Edits to a minibinder against a DnaJ-like protein

The starting design, a 72-residue minibinder, lay with its third strand paired to a strand of the target, a DnaJ-like protein from Natrialbaceae. All structures and binding outcomes here were computed, and none was measured in an experiment.

Target sequence: MSDENTEVTDHIAWPNSFPRTPPAERTSYPGGFQVTRSEAFQNVLEELATWDGITDVQLKSGAEHQTRNPNKPYANASAEDPGVVAYFTKDGEQMAAACDRWDNLRDNAQDLYHFLHETRMQEQ

Starting design: MIRVRIIDRDSGLILRDEEYPDDDVDDVISDLVSLLKSRGYTKYHLFESRGKDRTVIKIYFDRGILLEITVR

Backbone model:
């Protein structure tokens, strides 16, 4: 039996329909991203701000987020759940995009940024 | 109603296109994700768009495989 359903720090509002990556299957991103955790979260936010018709952006994770900047975790916050999920409204439709493939918040946030960026480029 | 497509994005080929009774989307997703994992695919990204007439869920795997689920 897996313990992957144990929730210790979960203010991540993971969508019900999104399957979770089991902890044993998570690794670090090969080669490593060359950004900090804060930069990775900022990259996601800036990418969504670039999309036409975007409102109501909420970037959530398994770590405690800053009171002054609720879309970013505290630099030193730990999280047993490394997943990152972005909620937003585009042209009146409610959307969510998420990544929990990697074993840490930075890699999941930066990989999510790349996914969103490439999704926007394909729409051009 | 649940419509499932499995798409090879690199070739554009639709590998599966089926409709299911619409009583448990979570079981459909779980079964199909398990099937794709058993064939060596790794899930990377998830995306959901909730429109007024349907919800579309996209689960992206490596090697260009997309599992697309439409709930009406």
């Amino acid at each position: 039996m897996s313990d992957e359903n144990t929730e210790v720090t979960d203010h991540i509002a993971w969508p019900n329909s999104f399957p979770r990556t089991p902890p044993a299957e998570r690794t670090s991103y090969p080669g490593g991203f060359q950004v900090t955790r804060s930069e990775a979260f900022q990259n996601v936010l800036e990418e969504l701000a670039t999309w036409d018709g975007i409102t109501d952006v909420q970037l959530k994770s398994g770590a405690e987020h800053q009171t002054r900047n609720p879309n970013k975790p505290y630099a030193n916050a730990s999280a047993e759940d490394p997943g990152v999920v972005a909620y937003f409204t585009k042209d009146g439709e409610q959307m969510a995009a998420a990544c929990d493939r990697w074993d840490n918040l930075r890699d999941n946030a930066q990989d999510l940024y790349h996914f969103l960026h490439e999704t926007r480029m394909q729409e051009q | 109603m649940i419509r499932v497509r499995i798409i090879d994005r690199d070739s554009g080929l639709i590998l599966r296109d089926e409709e299911y009774p619409d009583d448990d989307v979570d079981d459909v997703i779980s079964d199909l994700v398990s099937l794709l994992k058993s064939r060596g695919y790794t899930k990377y990204h998830l995306f959901e768009s909730r429109g007024k007439d349907r919800t579309v869920i996209k689960i992206y795997f490596d090697r260009g495989i997309l599992l697309e689920i439409t709930v009406r």

The binder's L46, E48 and R50 made backbone hydrogen bonds with the target's A98, A96 and Q94. On one face of this pairing, the binder's H45 and F47 met the target helix bearing D111 and F115. On the other, the binder's L46 and first helix met the target loop containing S17, F18 and P19. Each step edited the best design so far, called the template, and was compared with it.

Step 1. E48D/Y60L changed the third and fourth strands. E48 had rested against the target's F18, and Y60 against its F115. Predicted binding was much weaker, and the template was kept. The variant could not be placed reliably, leaving no contacts to interpret. Both replacements were shorter, so lost reach toward the two aromatic rings is one possible cause.

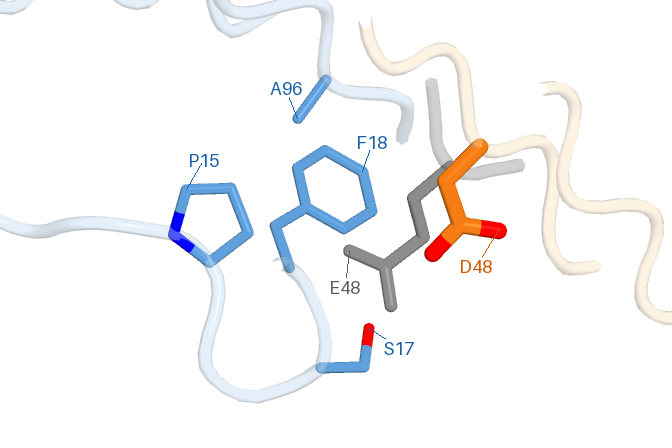
Binder edit E48D near the target's S17, F18 and A96, with the old side chain gray, the new one orange and target residues blue. Dashes in these pictures mark polar contacts in a single prediction; only those that persist from model to model count as bonds in the text.

Step 2. E48L/R50Y altered two strand-pairing residues, bonded through their backbones to the target's A96 and Q94. The variant was predicted to bind more weakly and was dropped. Both bonds survived, and Y50 leaned on the target's Q94, but L48 touched the target's P15 and A96 instead of F18. The binder's L46 and I59 also left the target's P19, suggesting a looser hold on the loop.

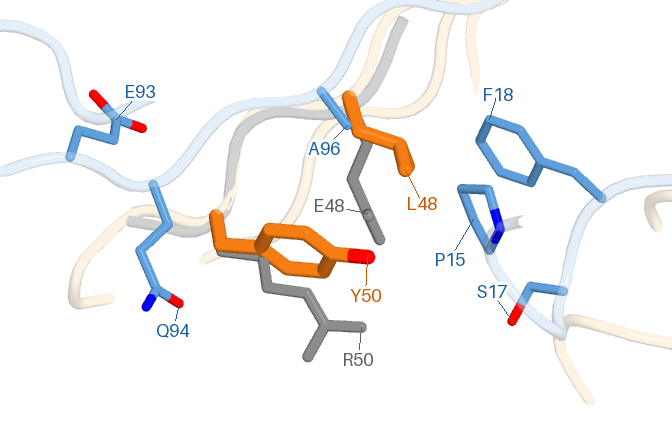
Binder edits E48L/R50Y with the target's P15, F18, Q94 and A96.

Step 3. I29Y/F47V replaced a helix residue lying on the target's S17 and P19 and a strand residue covering its M95, A97 and F115. The template stayed, as predicted binding weakened. Y29 kept only the target's P19, and V47 only its F115. Valine may be too short for this hydrophobic patch, though the bulky tyrosine could also be responsible.

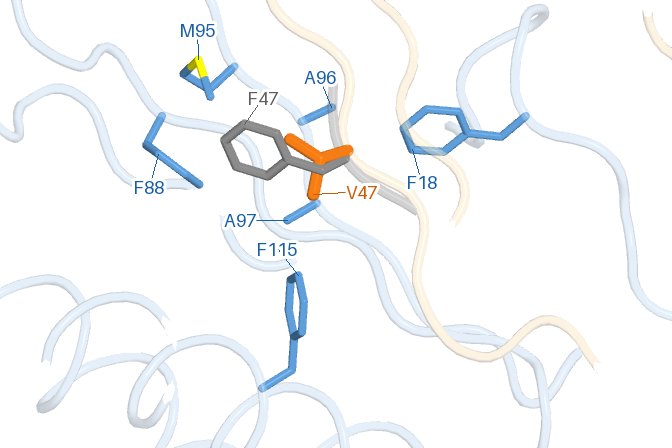
Binder edit F47V with the target's M95, A97 and F115.

Step 4. In L46S/Y60F, the old leucine had touched the target's F18, P19 and A98, and the old tyrosine its F115. Binding was predicted to be weaker, so neither edit was kept. F60 still met the target's F115, whereas S46 held its backbone bond but, with its side chain, reached only the target's F18. A small polar residue probably left this greasy site underfilled.

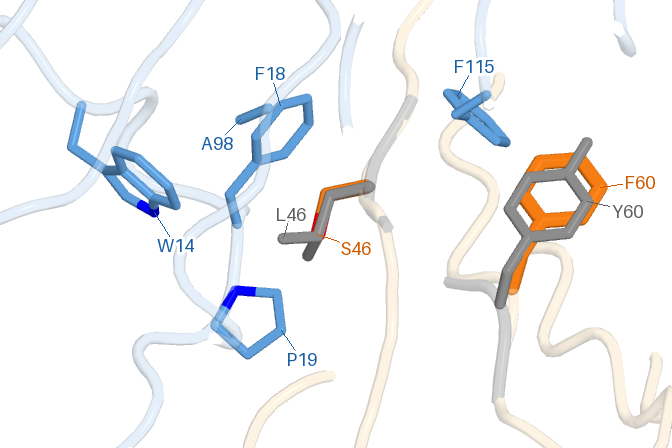
Binder edits L46S/Y60F with the target's F18, P19, A98 and F115.

Step 5. I29V/I57Y involved two isoleucines facing the target loop, I29 against its S17 and P19 and I57 just grazing its S17 and F18. Weaker predicted binding left the template in place. Y57 settled onto the target's S17 and F18, but V29 lost S17, and the binder's L46 and I59 slipped off the target's P19. The new ring may have rearranged the fit more than it added to it.

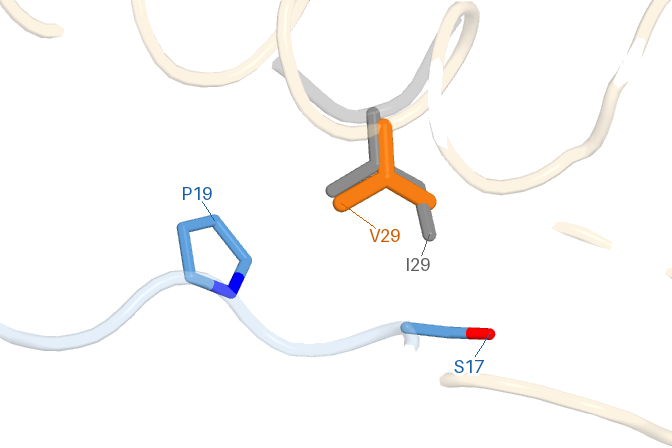
Binder edit I29V with the target's S17 and P19.

Step 6. D26N/F47M removed a helix charge at the fringe of the target's N16 and S17 and exchanged the ring covering its M95, A97 and F115. Predicted binding was essentially unchanged, and the template stood. N26 remained peripheral, while M47 retained the target's M95 and F115. A flexible hydrophobic chain apparently could stand in for the ring.

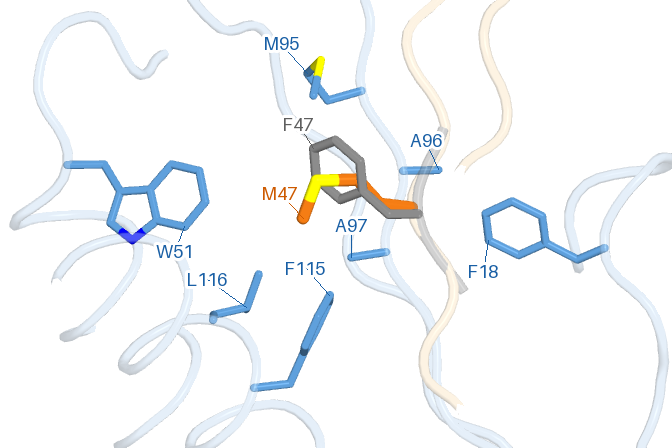
Binder edit F47M with the target's M95, A97 and F115.

Step 7. F47K/I59F changed the same phenylalanine, along with a fourth-strand isoleucine resting on the target's P19. Predicted binding became far weaker, and the pair was discarded. No dependable bound arrangement emerged. Burying a lysine charge among the target's M95, A97 and F115 would likely be costly, although F59 might also have crowded the loop.

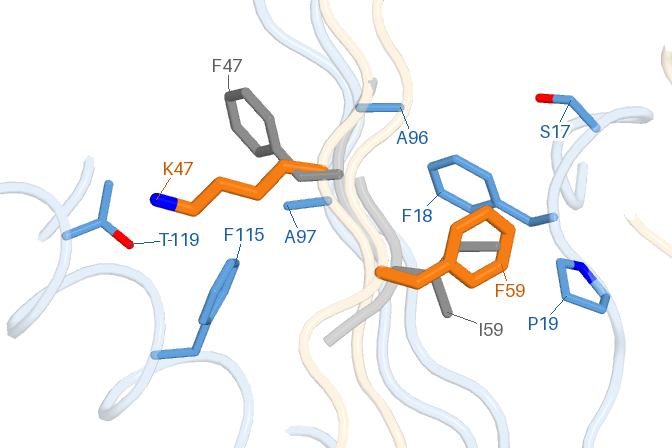
Binder edits F47K/I59F, overlaid on the template's pose, with the target's F18, P19, A97 and F115.

Step 8. L46M/Y60K revisited the leucine on the target's F18, P19 and A98 and the tyrosine on its F115. This pair gave weaker predicted binding and was not adopted. M46 reached the target's W14 but gave up side-chain contact with A98, and K60 still lay against the target's F115. Two flexible chains may have fitted less snugly than a branched one and a ring.

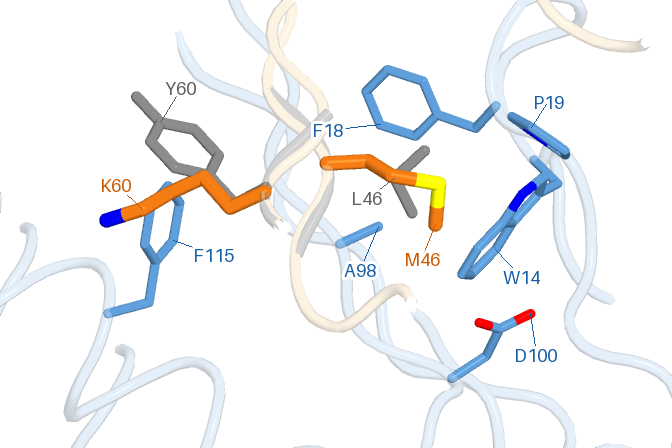
Binder edits L46M/Y60K with the target's W14, F18, P19, A98 and F115.

Step 9. S49I/R50K sat at the end of the third strand. S49 had hydrogen-bonded to the target's E93 and touched its M95, while R50 paired with its Q94. The prediction was for much weaker binding, so the template remained. K50 preserved the pairing, and I49 touched both of the serine's partners without the hydrogen bond. The binder's K43 also lost the target's P19. Setting a nonpolar group against a carboxylate plausibly contributed.

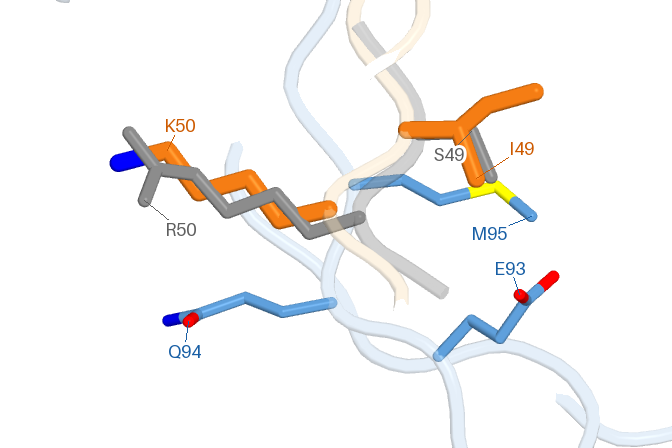
Binder edits S49I/R50K with the target's E93, Q94 and M95.

Step 10. R9I/F47W changed a loop arginine that brushed the target's Q122 and the phenylalanine over its M95, A97 and F115. Predicted binding held about level, and the template was retained. I9 made no lasting contact. W47 kept the old partners and added the target's W51, F88 and T119, so the patch seemed to have room for a larger ring without clearly rewarding it.

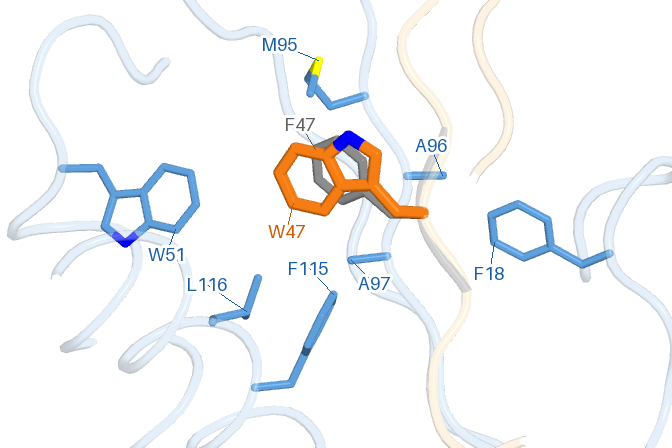
Binder edit F47W with the target's W51, M95, A97 and F115.

Step 11. R9N/E48H paired the same outlying arginine with the glutamate beside the target's F18. The variant was set aside because its predicted binding was much weaker. N9 stayed clear of the target, and H48 kept the strand pairing while touching the target's F18 and A96. The binder's K43 lost its hydrogen bond to the target's P19 backbone, but the contacts hardly explain so large a drop.

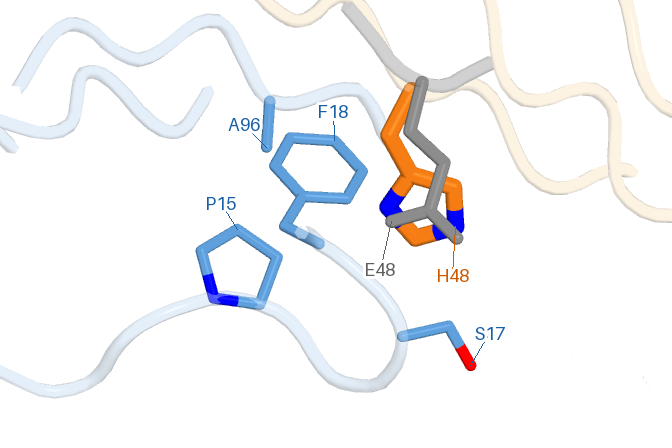
Binder edit E48H with the target's S17, F18 and A96.

Step 12. D26E/H45T lengthened the aspartate near the target's N16 and S17 and replaced a histidine that touched its C99, D111 and F115 and hydrogen-bonded to D111. Predicted binding turned much weaker, and the template carried on. E26 reached the target's N16, but T45 retained only its F115. Threonine was probably too short to bridge the target's strand and helix as histidine had.

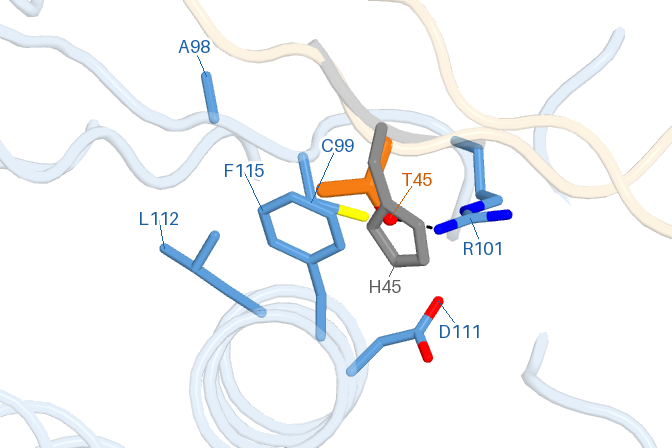
Binder edit H45T with the target's C99, D111 and F115.

Step 13. H45A/E48K trimmed that histidine, the partner of the target's D111, and reversed the charge beside the target's F18. Binding was predicted to be far weaker, and neither edit went forward. The variant had no trustworthy position on the target. Alanine cannot supply the histidine's hydrogen bond, a likely cost, but its effect could not be separated from the lysine's.

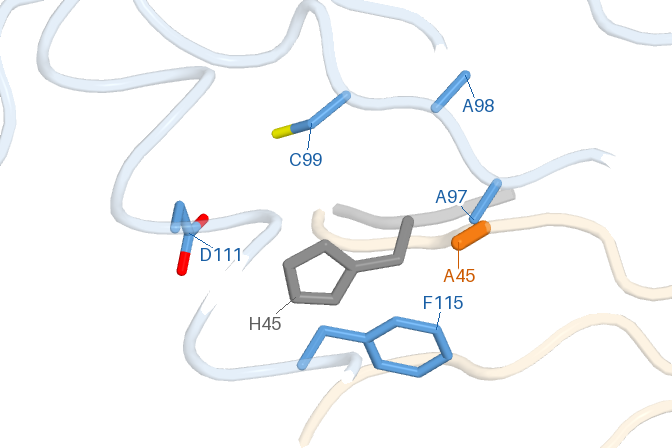
Binder edit H45A with the target's C99, D111 and F115.

Step 14. E18D/F47L changed a second-strand glutamate with no regular target contact and the phenylalanine on the target's M95, A97 and F115. Predicted binding was stronger, and the variant became the template. D18 stayed off the interface, while L47 touched the target's A97 and F115. Leucine may fit this patch more comfortably, but no added contact explains the gain, and an indirect effect of D18 remains possible.

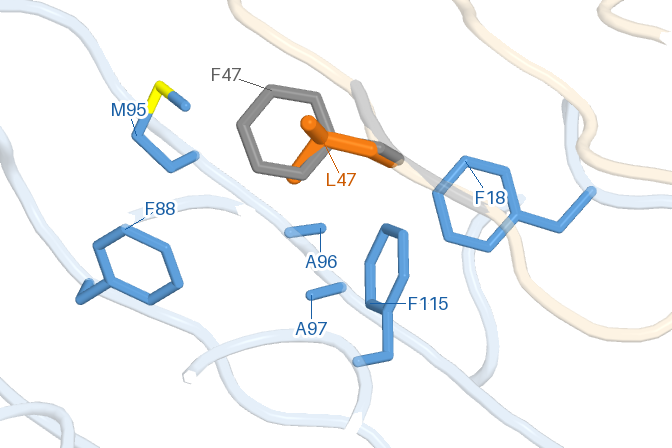
Binder edit F47L with the target's M95, A97 and F115.

Step 15. E48Y/I59V altered residues resting on the target's F18 and P19, respectively. With predicted binding weaker, the step 14 template was kept. Y48 spread across the target's F18, M95 and A96, while V59 fell out of contact. The shortened side chain may have left a gap at the loop, though every variant lacking E48 had also fared worse.

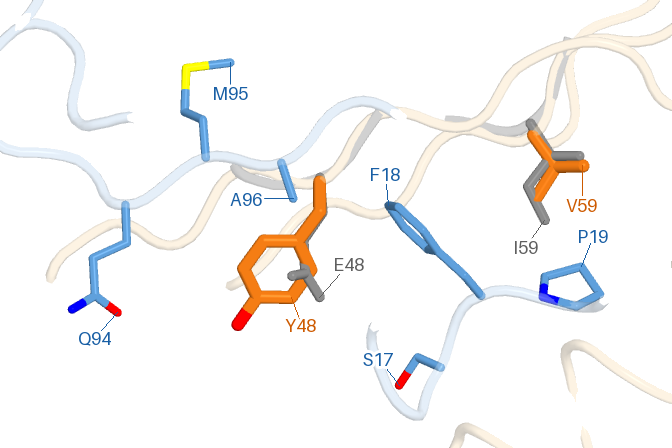
Binder edits E48Y/I59V with the target's F18, P19, M95 and A96.

Step 16. K37M/S49R replaced a helix lysine salt-bridged to the target's E25 and the serine that met its E93 and M95. The result was stronger predicted binding, and both edits entered the template. M37 only skimmed the target's P22 and E25. R49 formed salt bridges with the target's D91 and E93 and still lay along its M95. A long cationic side chain suits this acidic corner and probably helped, though it was not tested alone.

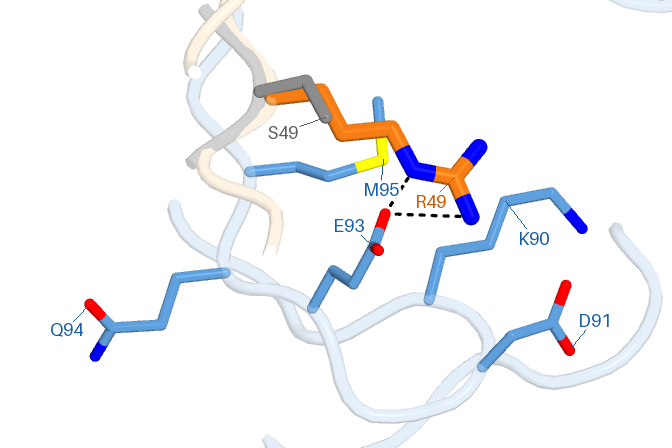
Binder edit S49R with the target's D91, E93 and M95.

Step 17. M37K/L46S restored lysine where methionine skimmed the target's P22 and E25, and changed the leucine now touching its P15, F18 and A98. Predicted binding was much weaker, so the step 16 template stayed. K37 regained its salt bridge to the target's E25, but the S46 side chain met only its F18. As in step 4, lost hydrophobic bulk was a likely cause, perhaps compounded by undoing K37M.

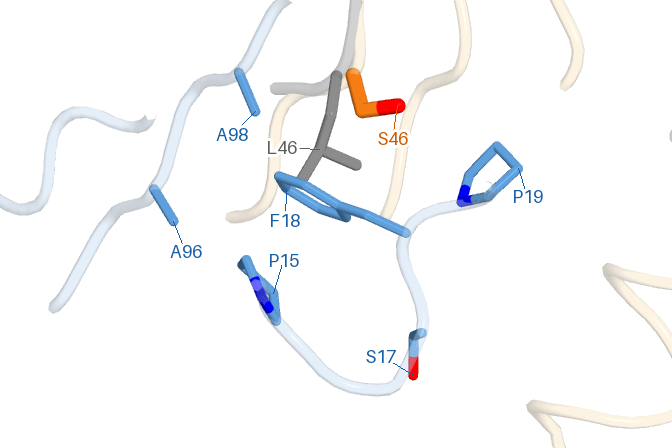
Binder edit L46S with the target's P15, F18 and A98.

Step 18. V25A/G51K changed a helix valine with no stable target contact and a loop glycine just within reach of the target's E93. Predicted binding came out far weaker, and the template was unchanged. A25 remained off the interface, and K51 formed a salt bridge with the target's E93. The binder's I29 and K43 lost the target's S17 and F18, respectively. Losing glycine's flexibility or valine's packing within the binder may have outweighed the new charge pair.

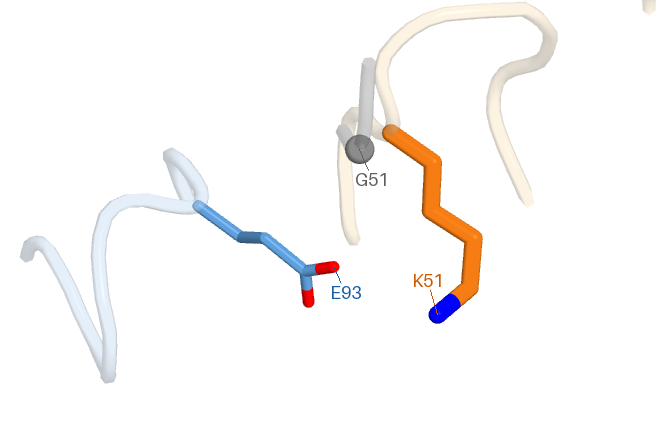
Binder edit G51K with the target's E93.

The best design overall came from step 16 and carried E18D/K37M/F47L/S49R. Its interface was confidently modelled, and its predicted binding was much stronger than the starting design's.

Final design: MIRVRIIDRDSGLILRDDEYPDDDVDDVISDLVSLLMSRGYTKYHLLERRGKDRTVIKIYFDRGILLEITVR

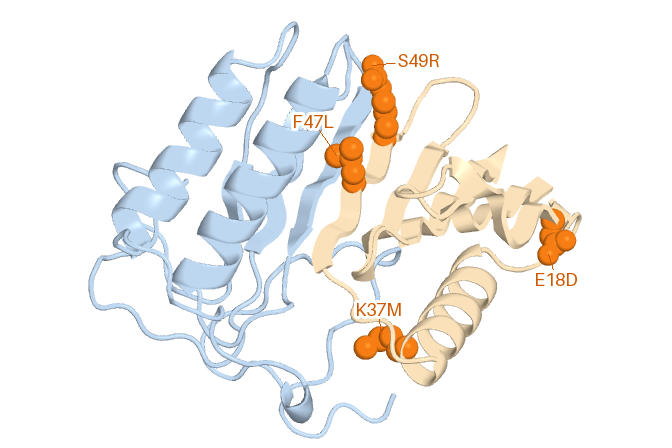
The final complex, with the target pale blue, the binder pale orange and side chains that differ from the start as orange spheres.

Because edits came in pairs, preferences at single positions are inferences. The predictions favored a binder strand paired with the target's Q94, A96 and A98, with histidine at binder position 45 to reach the target's D111 and leucine at 46 against its F18. Position 47 suited a medium or large hydrophobic side chain by the target's F115, with leucine in the best design and methionine and tryptophan tolerated. Glutamate was preferred at 48, where it finally hydrogen-bonded to the target's S17, and arginine at 49, facing the target's D91 and E93.

Around that strand, the predictions favored keeping the binder's I29 and I59 against the target loop and Y60 against the target's F115. The binder's K43, never edited, linked the target's P19, T21 and D100. They disfavored small residues at binder positions 45 and 46, valine or lysine at 47, isoleucine at 49, and every tested replacement of E48. An added salt bridge or a wider contact patch did not by itself ensure stronger predicted binding.